# Nanobody substitutions at the PqqD interface

The target was coenzyme PQQ synthesis protein D (PqqD) from Actinomycetes: METFLRSELELAVTEYGAVLLDLRDGQYWQLSRTAARVVQALRDGRGRDGAVADLTSHFDVAVERARQDVDTLLDELRSAGLAVR

The starting nanobody, numbered sequentially along its chain, was: QVQLVESGGGSVQAGGSLRLSCAASGSIKSIVLIGWFRQAPGKEREGVAALLLEFGGTYYANSVKGRFTVSLDNAKNTVYLQMNSLKPEDTALYYCAADAFTSSAEVRPRRFSYWGQGTQVTVSA

Here is the predicted structure of the unmutated complex.
Amino acid sequence: METFLRSELELAVTEYGAVLLDLRDGQYWQLSRTAARVVQALRDGRGRDGAVADLTSHFDVAVERARQDVDTLLDELRSAGLAVR
Amino acid sequence: QVQLVESGGGSVQAGGSLRLSCAASGSIKSIVLIGWFRQAPGKEREGVAALLLEFGGTYYANSVKGRFTVSLDNAKNTVYLQMNSLKPEDTALYYCAADAFTSSAEVRPRRFSYWGQGTQVTVSA
């Protein structure tokens, strides 16, 4: 199952995470550093596996934990209406 | 606790320029995001531009990319919207809005909490 970010969102990277901004209605989402990495991987088209690789590259985490964390974050993005599928 | 006051609106012919100002006062230390919005008569309010204060990221609606620029004067606590190459469809009441965040949740929905009263921009053919 491939997960894609909803189109029309602007990603603003910060030192402590990121902001996803929907300028159409002024809705935005505050993201942690971990969530920001996952969102960036999805936006770049690198998918779930790219997000896992990013977490293992930038954080001291085993690959199995990174997979769990990515899957949890994808579920949060879907629940927030930010991801298709 | 935060007041936002827009200024700089007015009438201009198509092709012209205007600079809007949004002066912030009150408990402004926690503001991290400022946006510009506009509402034409009979239409929904729409986002125009945004500025992330700490790191200077700027973001624009596709309809204004290349024509509008946001900037910040930290000394005056003022955000500007420079509007160039104005078109009649840019006619609207322009608002600035701001928000602060203190949450550490992984993904947290937010809306702009503070809004100015708006300044009118009218662009004639």

Nothing was measured in a laboratory: all structures and effects on binding were computed predictions.

## The loops around target Y28 and Q30

The first candidate combined L33T in CDR1 with F101I in CDR3 and ranked worse than the starting design, which remained the template (the best design so far). Binder L33 had rested against target Y28, and binder F101 against target V19, Y28 and Q30. Shrinking both may have weakened this hydrophobic cover, but the candidate could not be placed reliably, so its contacts were unknown.

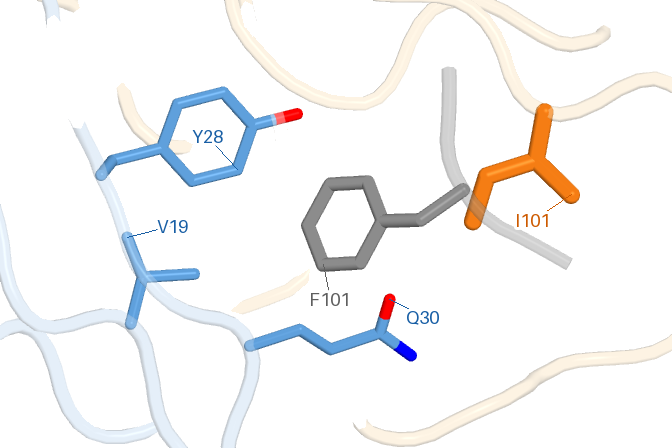
F101I overlaid on the earlier pose near target V19, Y28 and Q30, with the old side chain gray, the new one orange and target residues blue. These views use one predicted model apiece and draw its polar contacts as dashes; only those that persist from model to model count as bonds in the text.

With R108Y and R110G in CDR3, predicted affinity hardly moved, and the template stayed. The new tyrosine leaned on target Q30, while glycine gave up arginine's side-chain contacts with target Y28. Both positions kept their backbone hydrogen bonds, to target Q27, Y28 and Q30, suggesting that the main chain did much of the work here.

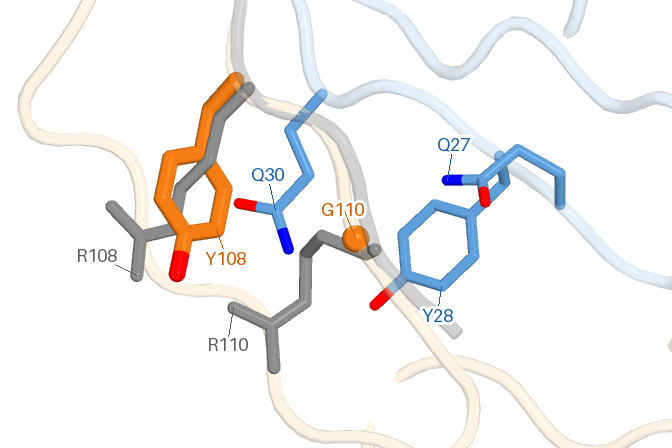
R108Y and R110G beside target Q27, Y28 and Q30.

A50W in CDR2 and P109V in CDR3 together ranked about level with the template and were dropped. Tryptophan packed against target L21 and L23, which alanine had only grazed, and valine preserved proline's contact with target W29. Binder R110 lost its backbone hydrogen bond to target Q27, possibly offsetting the added packing.

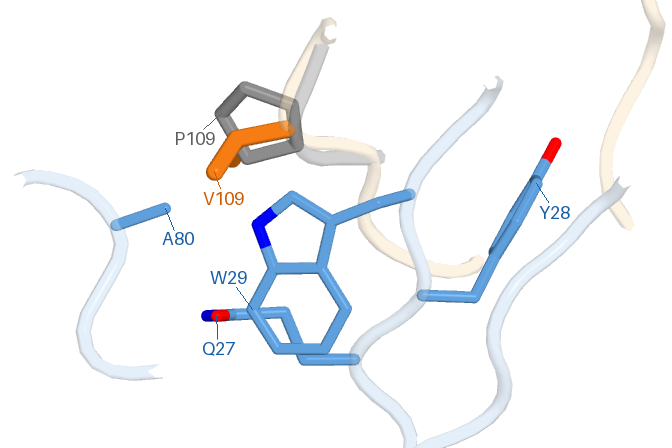
P109V with target Q27, Y28, W29 and A80.

Pairing F55N in CDR2 with R110F left the modelled interaction about as strong as before, and neither was kept. Asparagine traded packing on target T14 and E15 for a hydrogen bond to the backbone of target V13. Binder F110 lay against target Y28 and Q30, and its only remaining hydrogen bond was the backbone pairing with Y28. Again, the arginine appeared replaceable.

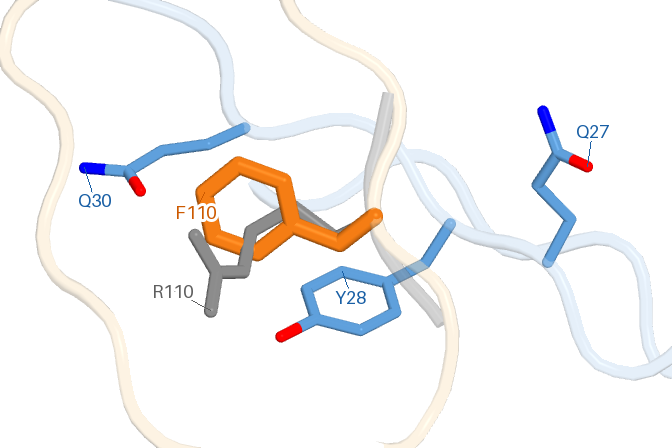
R110F next to target Q27, Y28 and Q30.

The CDR3 substitution A100K made no appreciable difference to the ranking and was set aside. Lysine, like alanine, merely brushed target Y28, so its length and charge apparently found no partner.

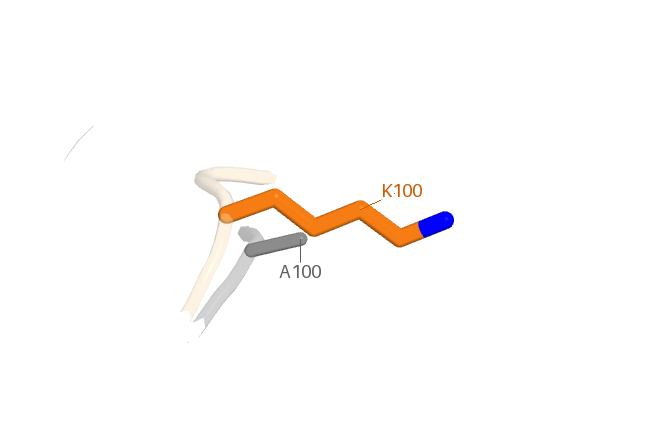
A100K, with no target residue near enough to be drawn.

## CDR1, CDR2 and the target stretch from A12 to Y16

V32L in CDR1 and T102A in CDR3 raised predicted affinity, and this candidate became the template. Neither original residue had held a steady contact. The longer leucine reached target Y16 and Q30, and the alanine's backbone hydrogen-bonded to that glutamine. Binder F101 shifted from target V19 and Q30 to Y16. Either substitution, or both, could have supplied the gain.

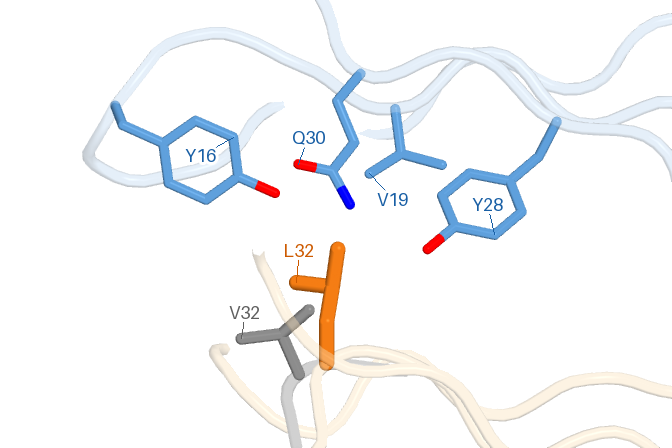
V32L among target Y16, V19, Y28 and Q30.

L52V, alone in CDR2, ranked far better and was carried forward. Leucine had touched target T14, whereas valine sat against target A12; binder F55 also came away from T14. The shorter, branched side chain may have let the loop settle more comfortably on this strand, although such a modest exchange of contacts did not fully explain so large a gain.

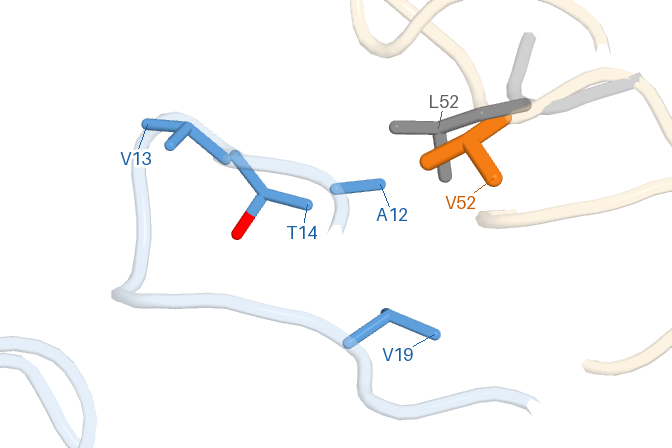
L52V facing target A12, V13, T14 and V19.

## Side chains at target G26, Y28 and S32

D99V in CDR3 was predicted to diminish binding and was rejected. Aspartate had both packed against target Y28 and hydrogen-bonded to it; valine could only pack. Binder L33 also lost touch with that tyrosine amid other shifts. A tyrosine offers a hydroxyl as well as a ring, and this one seemed to favor a polar partner.

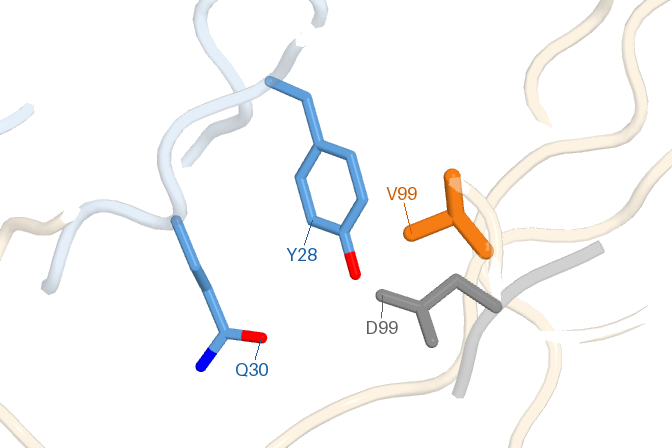
D99V near target Y28 and Q30.

Further along CDR3, E106V weakened the modelled interaction, leaving the template in place. Valine retained the backbone pairing with target S32 and the packing on target L73, but glutamate's additional hydrogen bond to S32 disappeared. That loss was a plausible cause, as was the parting of binder V107 from target L77.

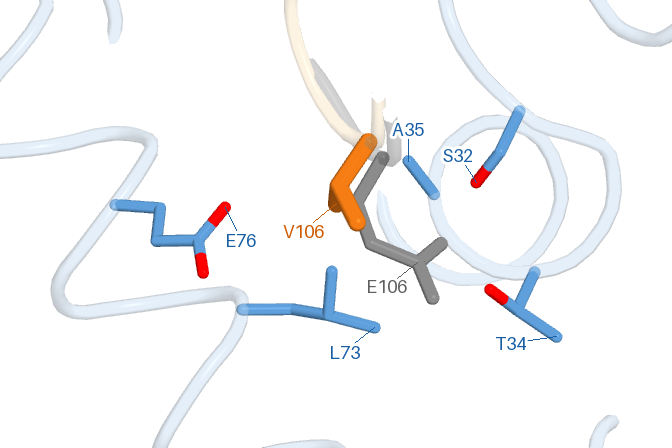
E106V with target S32, T34, A35, L73 and E76.

When L33P was introduced into CDR1, predicted affinity fell sharply, so leucine stayed. Proline still packed against target Y28, and the contacts offered no explanation. Because proline restricts the backbone and lacks an amide hydrogen, it may have strained the nanobody itself.

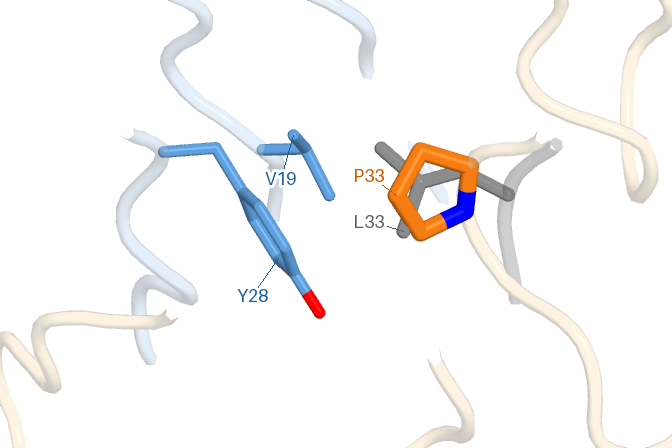
L33P beside target V19 and Y28.

The CDR3 pair A102S and F112S ranked far worse and was discarded. Binder position 102 kept its backbone hydrogen bond to target Q30, though binder A100 lost its own. The phenylalanine had covered target G26 and Y28, whereas its replacement scarcely reached Y28. A glycine leaves room for a ring to lie close, so removing the ring was a likely cost, but it was not tested alone.

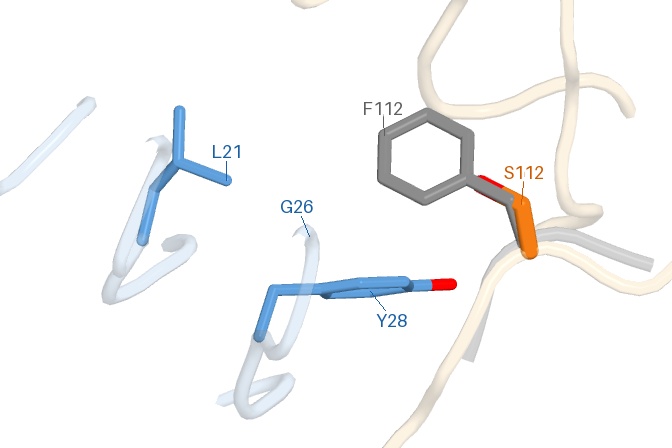
F112S opposite target L21, G26 and Y28.

## Along the target strands and neighboring helices

P109W with R110M made the modelled interaction much weaker, and the template was retained. Tryptophan kept proline's contact with target W29 and added a hydrogen bond to target Q27. However, binder positions 110 and 111 lost their bonds to that glutamine, and framework G47 lost its backbone pairing with target R24. Since position 110 had accepted other residues on an earlier template, the bulky tryptophan may have displaced the loop.

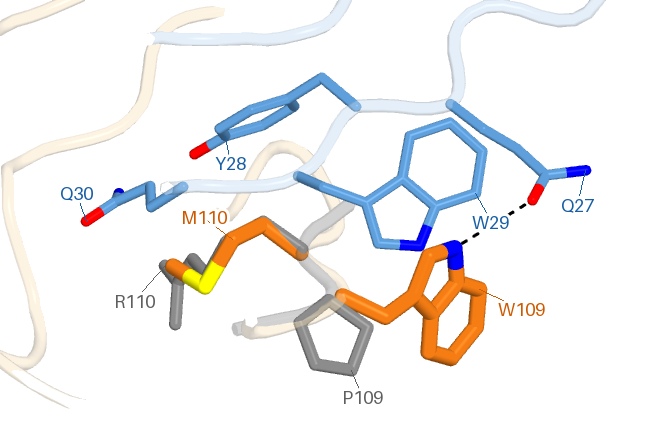
P109W and R110M along target Q27, Y28, W29 and Q30.

Y59R in CDR2 plus V107L in CDR3 lowered predicted affinity steeply, and both were dropped. The tyrosine had lain over target E10 and A12, and the valine against target W29, L31 and L77. No trustworthy pose emerged, so the cost of losing the ring could not be separated from that of reshaping a hydrophobic contact.

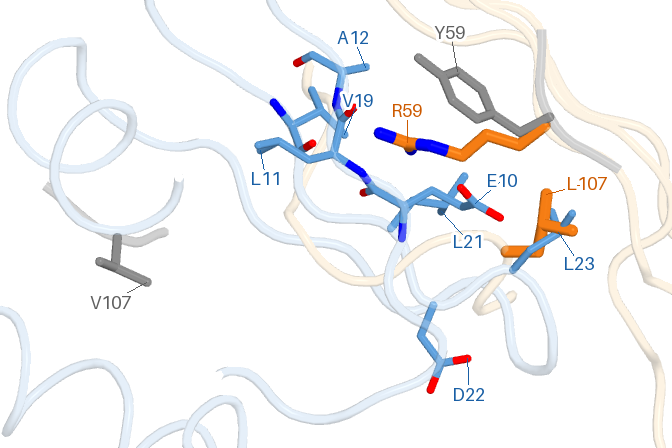
Y59R and V107L overlaid on the earlier pose, with target residues including E10, A12 and L21.

After A102Q, the design ranked worse, and alanine was kept. The position's backbone bond to target Q30 survived, but binder A100 and R110 lost their contacts with Q30 as binder F101 gained one. The longer side chain perhaps disturbed how CDR3 gathered around this residue.

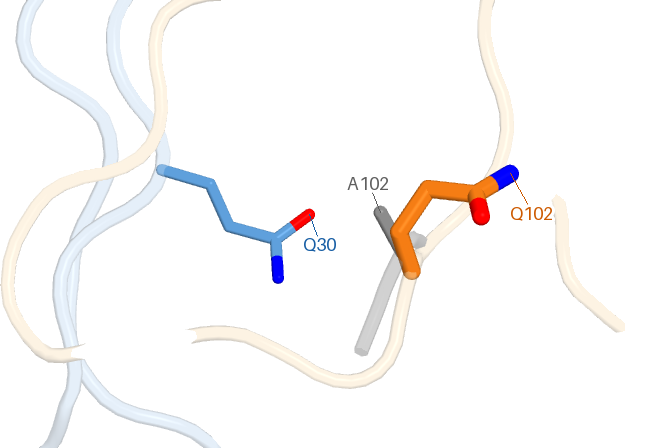
A102Q next to target Q30.

Combining R108Y with R110W was predicted to diminish binding greatly, so the template stood. The arginines had paired through their backbones with target Q30 and Y28, while their replacements could not be placed with confidence. R108Y had been tolerated alongside R110G, suggesting crowding from tryptophan or from two large rings together, though the template had also changed since then.

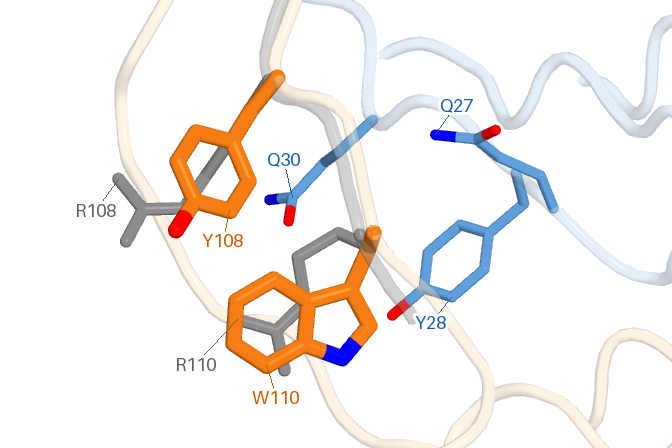
R108Y and R110W with target Q27, Y28 and Q30.

F55I in CDR2 and P109G in CDR3 were predicted to boost binding, and both entered the template. Isoleucine packed against target A12 and T14, where phenylalanine no longer had a steady contact. Glycine gave up most of proline's contact with target W29, but binder R111 gained a salt bridge to target D25, and binder E54 a hydrogen bond to the backbone of target E15. Better CDR2 packing, a more flexible CDR3, or both may have been responsible.

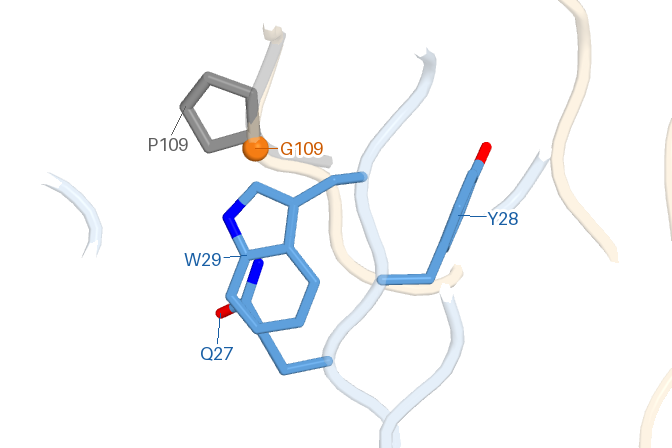
P109G near target Q27, Y28 and W29.

With A105Y and V107I in CDR3, the candidate ranked far worse and was not adopted. Tyrosine pressed on target Q30, L31 and S32, a stretch that alanine had hardly reached. Isoleucine kept valine's contacts and added target W29, A35, L73 and E76. Yet binder A100 lost its backbone bond to target Q30, so the extra bulk may have distorted the loop despite touching more surface.

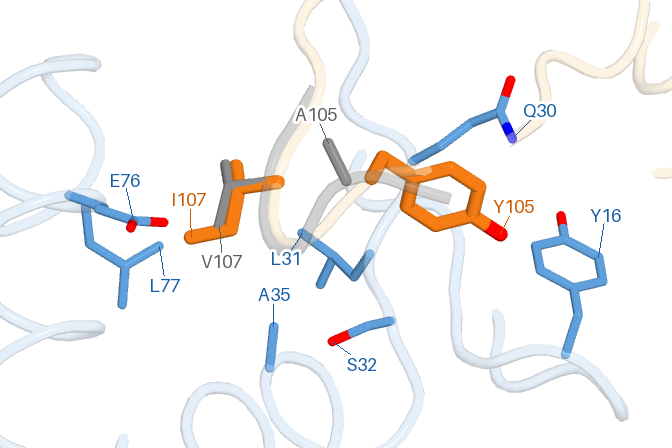
A105Y and V107I among target residues including Q30, L31, S32 and L77.

## The whole interface

The best design carried V32L, L52V, F55I, T102A and P109G, ranked far better than the start, and had a confidently predicted interface.

Its sequence was: QVQLVESGGGSVQAGGSLRLSCAASGSIKSILLIGWFRQAPGKEREGVAALVLEIGGTYYANSVKGRFTVSLDNAKNTVYLQMNSLKPEDTALYYCAADAFASSAEVRGRRFSYWGQGTQVTVSA

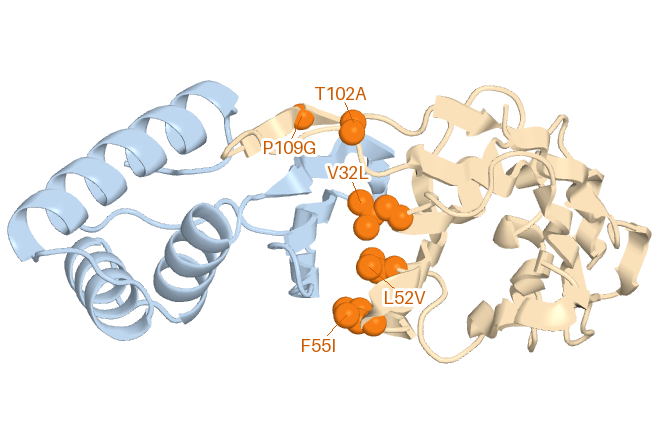
The final complex, with the target pale blue, the binder pale orange and side chains that differ from the start as orange spheres.

The predictions favored a CDR3 whose backbone at positions 106, 108 and 110 paired with target S32, Q30 and Y28, with the backbones of binder A100 and A102 also bonding to Q30. They preferred hydrogen-bonding side chains at binder D99 and E106 over valine. Around target G26 and Y28, they favored hydrophobic cover from binder L32, L33, F37 and F112. Against target A12 and T14, they favored branched aliphatic residues at binder positions 52 and 55, with the clearest evidence for V52.

The predictions argued against proline at binder position 33 and glutamine at 102. Less certainly, because those substitutions came in pairs, they discouraged removing the rings of binder Y59 and F112, enlarging positions 105 and 107, or placing tryptophan at 109 or 110. Overall, they favored compact packing that preserved the backbone hydrogen bonds over simply adding contacts.